The target is a portion of bacterial RuvB, the helicase that drives branch migration at Holliday junctions in DNA.

Target sequence: MRDFAQIMGDGVIDDLITDKALTMLDVDHEGLDYVDQKILRTMIEMYGGGPVGLGTLSVNIAEERETVEDMYEPYLIQKGFIMRTRSGRVATAKAYEHLGYEYNEK

The starting binder is a 118-residue nanobody: QVQLQESGGGLVQPGGSLRLSCAASGSTSGINVMGWYRQVPGKERELVATIIRDGDTAFADSARGRFTISRGNAKNTVYLQMNNLKPEDTAVYYCWSPNAGYKPSLTWGQGTQVTVSS

Predicted structure:
Amino acid sequence: MRDFAQIMGDGVIDDLITDKALTMLDVDHEGLDYVDQKILRTMIEMYGGGPVGLGTLSVNIAEERETVEDMYEPYLIQKGFIMRTRSGRVATAKAYEHLGYEYNEK
Amino acid sequence: QVQLQESGGGLVQPGGSLRLSCAASGSTSGINVMGWYRQVPGKERELVATIIRDGDTAFADSARGRFTISRGNAKNTVYLQMNNLKPEDTAVYYCWSPNAGYKPSLTWGQGTQVTVSS
């Protein structure tokens, strides 16, 4: 879960009762927000699942390198949606399945 | 459209070795990434190893140091060399490859059983 308490900074309102519904509407059932999904779709649709370098990925999704590397990649790696190689990031089968891309069986 | 066929599975004693093969056929010119997943009944498929056309590889922690992955010289064939096998490596091993055509898709093989048992 991306950090709800961080958004609420001051702690003035009990976050148990707050506008969590709006935040949850912005994430899917694995906790991926629209930027997370854009990363995966870009890799899959534009780069054949990778490998994609950090700089190339950051430009294509219009995010700073630090934001991609520090805020988005750790969760995607932890949940198994991407992995790093020396040549760049590669989307996993979990990423394809999660986003509903077709399977090709005999 | 791409088809993947695994082979090389079987029964082996702990500490033994197996070499799995995955041959890709059909519309293979766009294949860049290939790899292996495994699945124990009742669990999710688990990534084992990935190889890219240029030869770069990546491994799950459970495979690092014991398994190697390589690509055949002429074609879209990938090999998984598994050494020092443990009972925990028992699973159905699936070859996989994403397709980079105009409509992205993901291809799986039919699977090959690896059983490590004393």

Numbering runs sequentially along each chain and follows no antibody scheme. The site draws on three stretches of the target: a helix end and loop from I44 to P51, two strands and their connecting loop from M83 to A91, and a helix and tail from T92 to K106. All structures and binding changes here are computed predictions, with nothing measured. Each mutant is made from the best design so far and compared with it.

Would you keep the R53D+D56E+A100S mutant or drop it? Drop it; predicted binding suffers. In the starting binder, D56 of CDR2 rests against target R86 and hydrogen-bonds to the side chain and backbone of target S87. Nearby binder R53 has no steady partner, and A100 in CDR3 only grazes target G48. The mutant cannot be placed reliably on the target, and this comparison alone cannot separate the three changes.

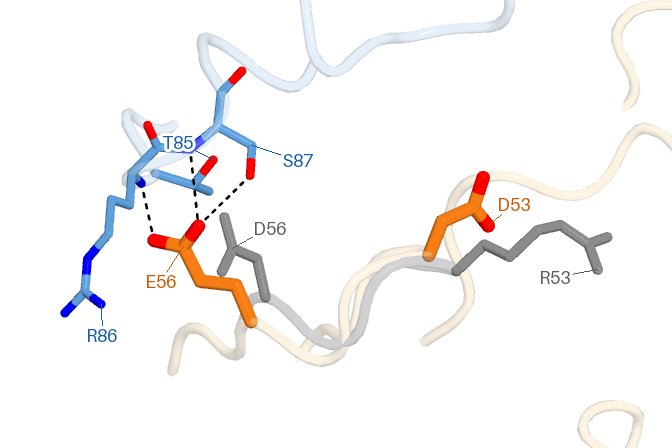
D56E and R53D are shown near target T85, R86 and S87, with old side chains gray, new ones orange and target residues blue. These views use one predicted model apiece and draw its polar contacts as dashes; the discussion ignores those that don't recur across predictions.

Is A58S a gain, a loss or neutral for binding? About neutral, by prediction. The CDR2 alanine sits against target M83, whereas the more polar serine only brushes target M83 and R84. Binder T50 picks up contact with that methionine, which may compensate. The alanine stays.

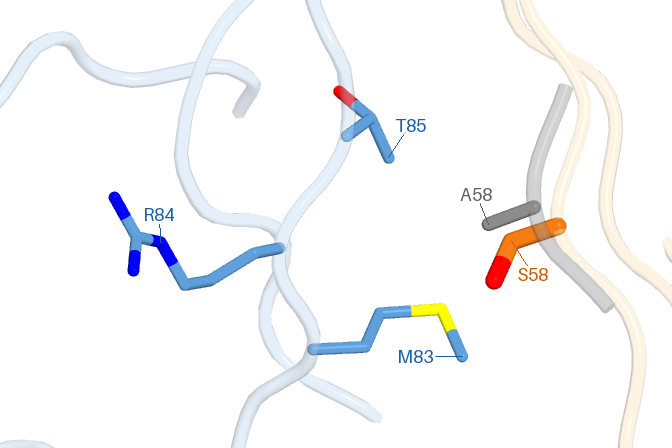
A58S is shown beside target M83, R84 and T85.

True or false: would D56L outperform the best design so far? False; it is predicted to underperform. Leucine resembles aspartate in shape, but its side chain cannot hydrogen-bond to target S87. No dependable pose emerges, which suggests that this target loop needs a polar partner in CDR2.

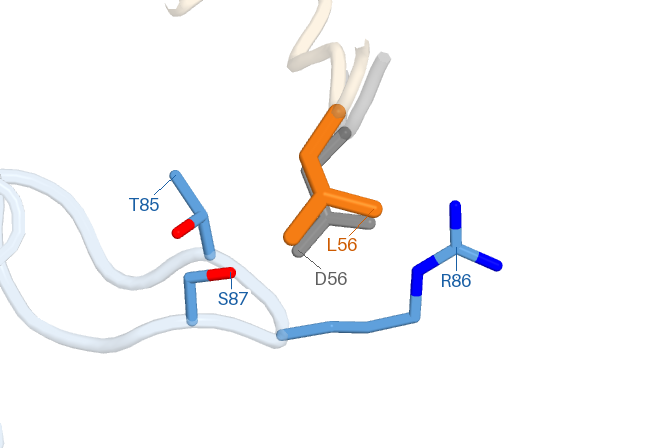
D56L is shown with target T85, R86 and S87.

Does N32S+A58L+P104I cost anything in binding? Yes, modelled binding weakens. Beforehand, N32 in CDR1 hydrogen-bonds to the backbone of target G50, binder A58 meets target M83, and P104 in CDR3 nestles against target I44, E45 and Y101. The mutant's placement is uncertain. A shorter reach, added bulk or the loss of proline's rigidity could each contribute.

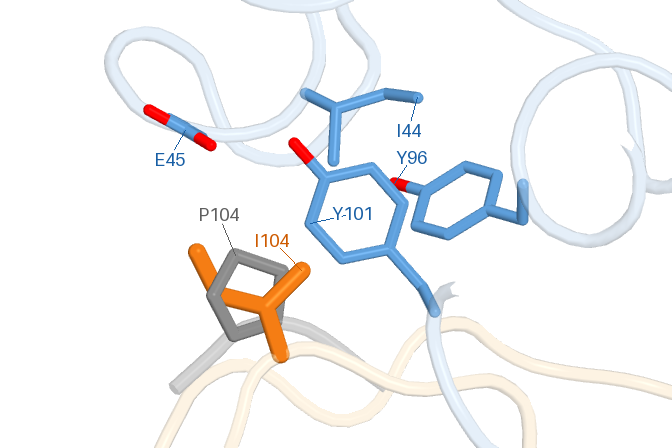
P104I is shown among target I44, E45, Y96 and Y101.

Should N32F+A58W+K103H count as a gain in binding? No, it is expected to lose binding. Large aromatic rings replace the binder residues facing target G50 and M83, while CDR3 gives up the lysine that forms a salt bridge with target E102. Crowding is plausible, but there is no trustworthy pose to check, and no single change can be blamed.

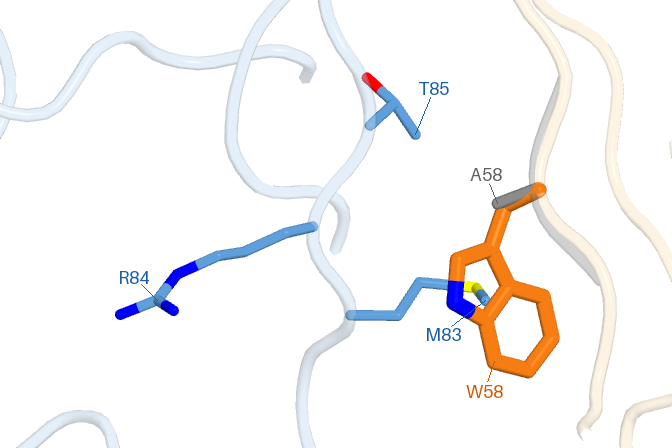
A58W is shown near target M83, R84 and T85, with the mutant laid onto the earlier design's pose.

Would the nanobody bind better or worse after A100S alone? Neither; predicted binding is similar. Serine at this CDR3 position skims target G48 just as alanine does, so its hydroxyl apparently finds little to do. Binder I52 gains contact with target V90 without a clear benefit, and the change is not kept.

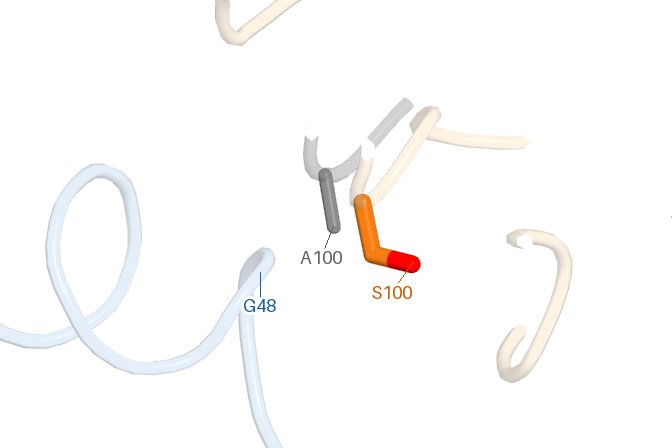
A100S is shown next to target G48.

Would you keep or drop N32L+D56G+A58L? Drop it; computed binding declines. It removes the polar side chains at the binder positions that hydrogen-bond to target G50 and S87, and adds bulk beside target M83. The mutant finds no convincing fit. Lost hydrogen bonding is a reasonable explanation, though the changes are not isolated.

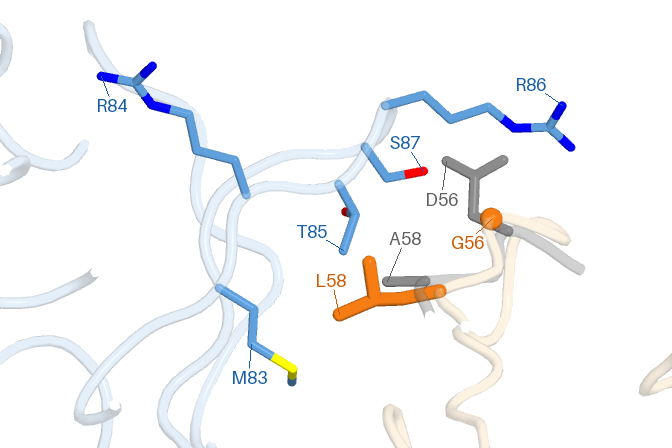
D56G and A58L are shown along target M83, R84, T85, R86 and S87.

How would you label D56E alone: gain, loss or neutral? A predicted loss. Glutamate keeps the negative charge but is one carbon longer, and the complex is no longer modelled with confidence. Charge alone therefore seems insufficient at this CDR2 position, where hydrogen bonding to target S87 probably depends on the shorter reach.

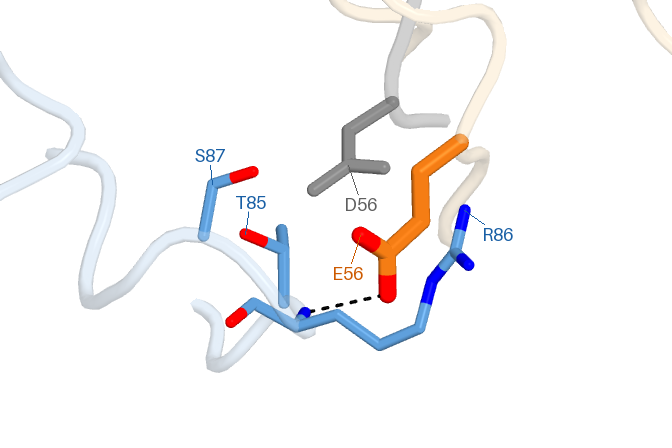
D56E is shown facing target T85, R86 and S87.

True or false: would P104E beat the best design so far? False; it is expected to bind less well. The CDR3 proline lies against target I44, E45 and Y101, while the glutamate mutant has no reliable placement. A flexible, acidic side chain may be a poor match for a partly hydrophobic patch that already carries a negative charge.

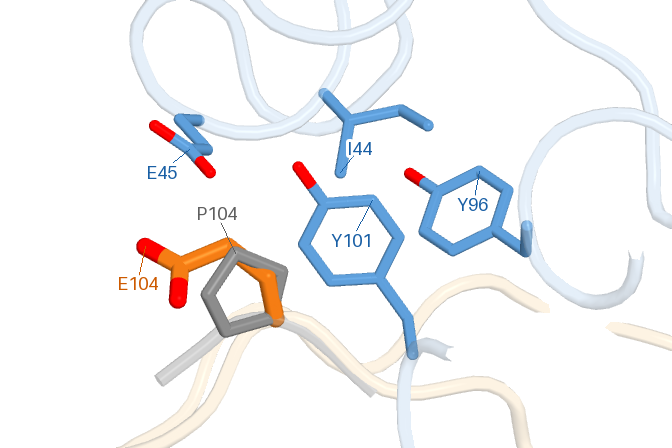
P104E is shown with target I44, E45, Y96 and Y101.

Does D56N+K103G+T107S cost any binding? No, it brings a large predicted gain and becomes the best design so far. In CDR2, N56 keeps aspartate's length, its contact with target R86 and a hydrogen bond to target S87, though the bond to that serine's backbone goes. In CDR3, G103 gives up the salt bridge and only brushes target E102, Y103 and N104, while S107 loses threonine's faint contact with target N104.

Elsewhere, binder E44 gains a salt bridge with target K94 but also nears the like-charged target E30, and binder L47 meets target T92. Binder N32, W96 and P104 lose their respective contacts with target G50, T92 and I44. These exchanges do not readily explain so large a gain. Glycine may let CDR3 settle more comfortably, but the credit belongs to the three changes together, and all carry forward.

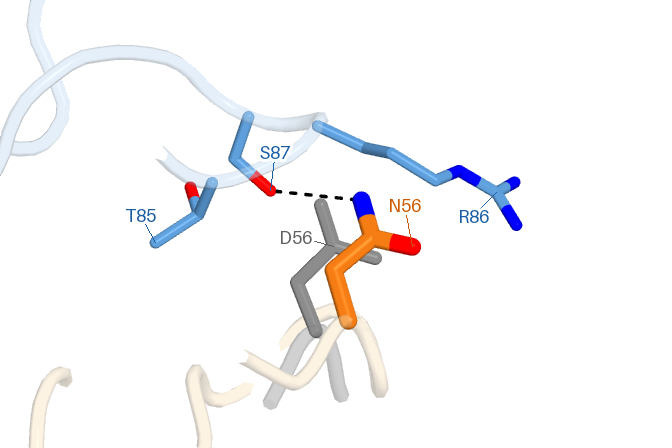
D56N is shown beside target T85, R86 and S87.

Should G103S be considered a gain-of-binding mutant? No, predicted binding falls sharply. The CDR3 glycine makes only glancing contact with target E102, Y103 and N104, yet serine leaves the binder without a dependable pose. This version of the loop may need glycine's small size or backbone freedom, although the starting design accommodates lysine here. Glycine stays.

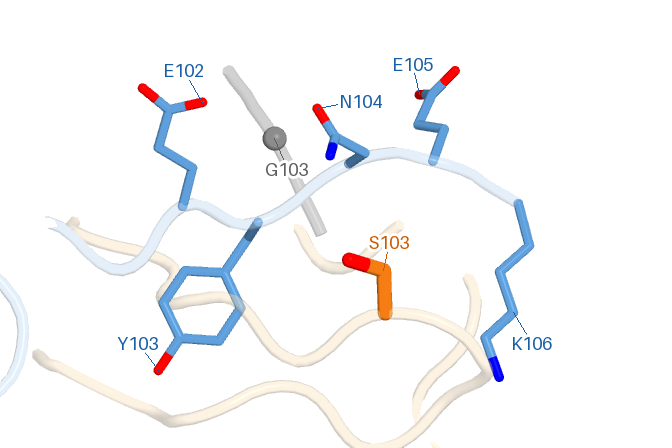
G103S is overlaid on the earlier design's pose, near target E102, Y103, N104, E105 and K106.

Would binding be better or worse after L106F? Better, the prediction says, and the change is kept. The CDR3 leucine touches target Y96, E97 and Y103. Phenylalanine retains these, extends to target Y101 and E102, and restores the starting design's backbone-to-backbone hydrogen bonds with target E102 and N104. Its broad ring probably fills this tyrosine-rich patch more fully.

Binder Q1, W96 and P104 also regain contact with target N104, T92 and I44, respectively. The recently acquired contacts of binder E44 and L47 disappear, so that salt bridge seems dispensable.

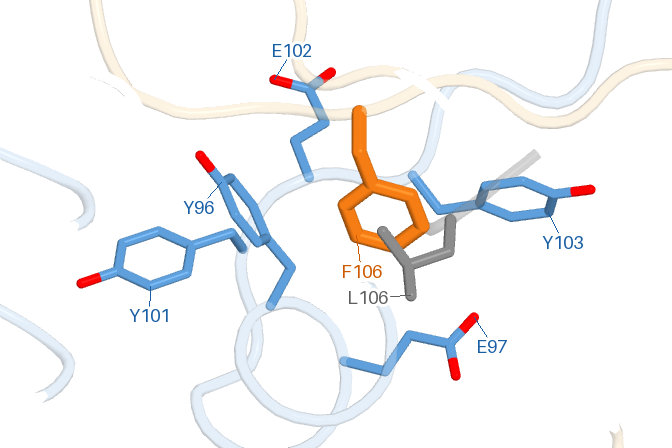
L106F is shown among target Y96, E97, Y101, E102 and Y103, with the old binder laid onto the new pose.

Is P98N one to keep or to drop? Keep it; modelled binding improves, making this the best design so far. The CDR3 proline simply leans on target Y96. Asparagine preserves that contact and adds hydrogen bonds to the same tyrosine and to the backbone of target G48, apparently satisfying polar groups that proline cannot. Binder N32 also bonds to that glycine's backbone, and framework W108 gains contact with target E97.

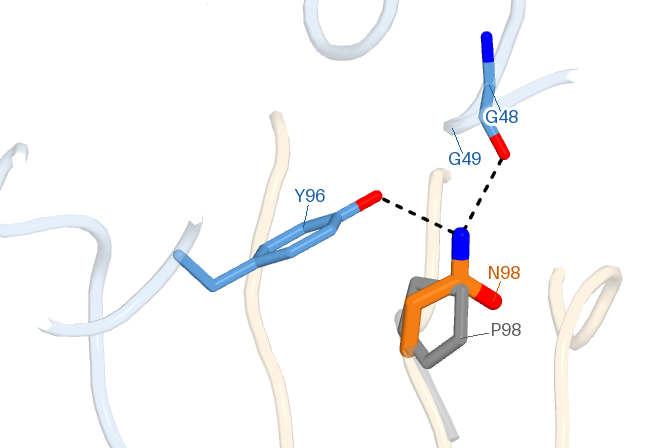
P98N is shown with target G48, G49 and Y96.

Is W96I a gain, a loss or neutral? A large loss in computed binding. The tryptophan in the binder's CDR3 spreads across target T92, A93 and Y96, at the start of a helix. With isoleucine no credible pose remains, suggesting that a smaller, branched hydrophobic group cannot replace the wide, flat ring.

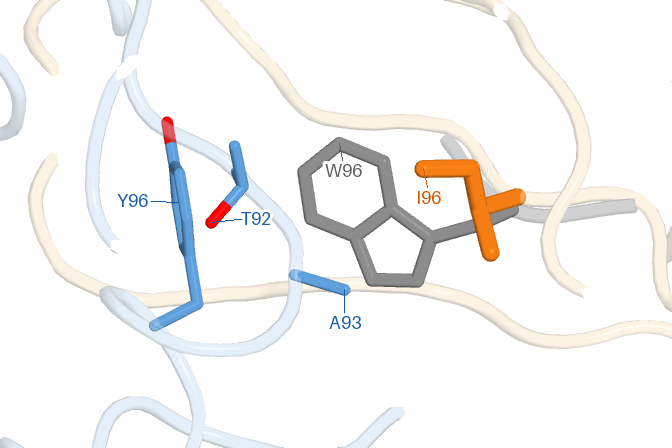
W96I is overlaid on the earlier design's pose, beside target T92, A93 and Y96.

True or false: would S105N outperform the best design so far? False; the two roughly tie in predicted binding. The CDR3 serine touches target E102 and hydrogen-bonds to target N104. Asparagine instead rests on target Y103, as binder Q1 now does. Binder F106 loses its contact with that tyrosine and its backbone bonds to the target's tail. The new contacts may offset the losses, but serine is retained.

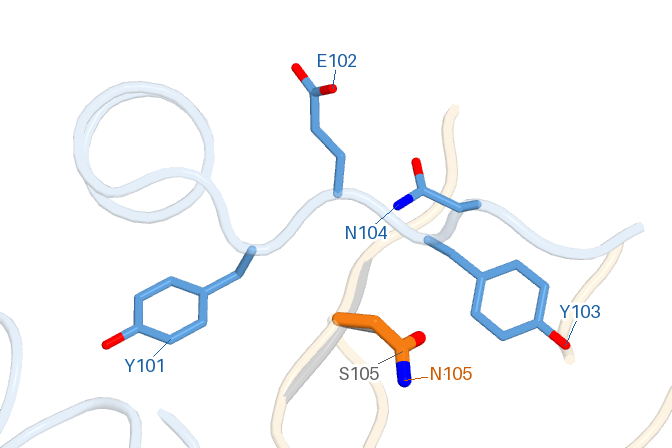
S105N is shown along target Y101, E102, Y103 and N104.

Does F106D cost anything in binding? Yes, a great deal is predicted to be lost. A small, charged group replaces the CDR3 ring that lies among target Y96, Y101 and Y103, and the binder can no longer be placed with confidence. Aspartate probably leaves the patch unfilled and may be repelled by target E97 and E102.

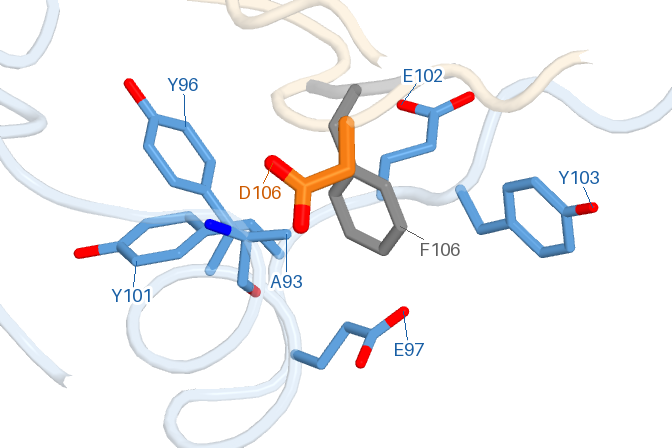
F106D is overlaid on the earlier design's pose, among target A93, Y96, E97, Y101, E102 and Y103.

Should N98L be counted as a gain in binding? No, modelled binding is far weaker. Leucine at this CDR3 position touches target A91, T92, A93 and Y96, but lacks asparagine's hydrogen bonds to target G48 and Y96. Framework Y37 leaves target A93 for the backbone of target G80, binder V33 loses target V90, and binder L47 gains target T92. The nanobody appears to shift, and the new hydrophobic contact seems a poor trade for the polar anchoring.

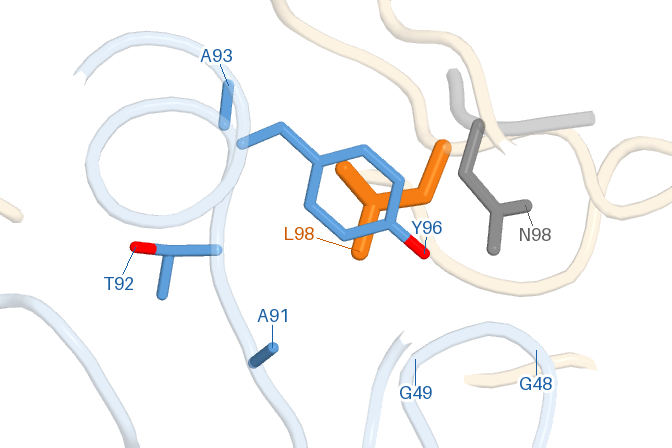
N98L is shown with target G48, G49, A91, T92, A93 and Y96.

Would the nanobody bind better or worse after V33G+I52A+D54L? Much worse, by prediction. V33 in CDR1 covers target V90, I52 in CDR2 fits against target P51, T85 and V90, and binder D54 hydrogen-bonds to target S87. The mutant has no reliable pose. It likely loses both hydrophobic packing and a polar anchor, though the share due to each change is unknown.

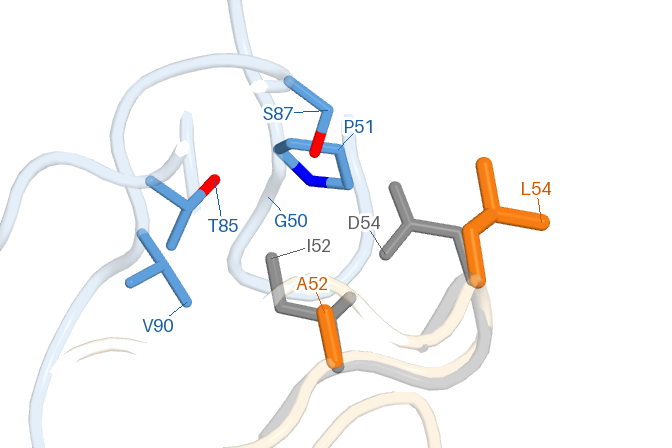
I52A and D54L are overlaid on the earlier design's pose, near target G50, P51, T85, S87 and V90.

The best design overall carries D56N+P98N+K103G+L106F+T107S. Its interface is modelled with confidence, and it is predicted to bind far better than the starting nanobody.

Final sequence: QVQLQESGGGLVQPGGSLRLSCAASGSTSGINVMGWYRQVPGKERELVATIIRDGNTAFADSARGRFTISRGNAKNTVYLQMNNLKPEDTAVYYCWSNNAGYGPSFSWGQGTQVTVSS

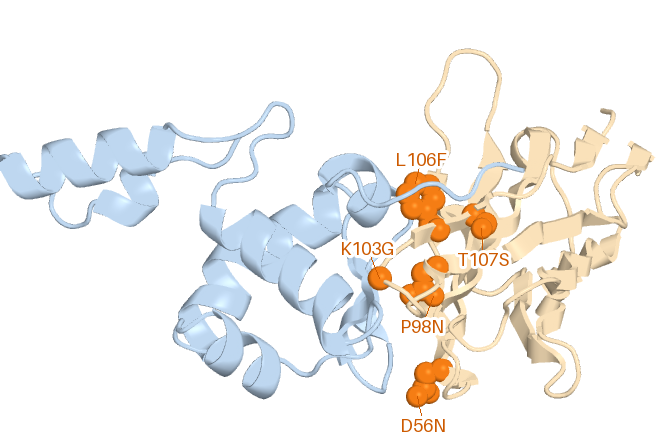
The whole final complex is shown with the target pale blue, the binder pale orange and side chains that differ from the start as orange spheres.

Against this target, the predictions favor a CDR3 that combines broad aromatic rings with a well-placed amide. Binder W96 covers the start of the target helix, binder F106 lies among the target's tyrosines, and binder N98 hydrogen-bonds to target G48 and Y96. They also favor proline over glutamate at binder position 104 and glycine over serine at 103. In CDR2, they favor short polar side chains, D54 and N56, facing target S87, although N56 appears only together with binder G103 and S107. Binder V33 and I52 supply hydrophobic contact around target V90, but they and D54 are changed only as a group.

The predictions show little to gain from serine at binder position 58 or 100, or from asparagine at 105. They argue against a longer or hydrophobic side chain at binder position 56, isoleucine in place of the ring at 96, leucine at 98, and acidic residues at 104 or 106, where the target presents glutamates of its own.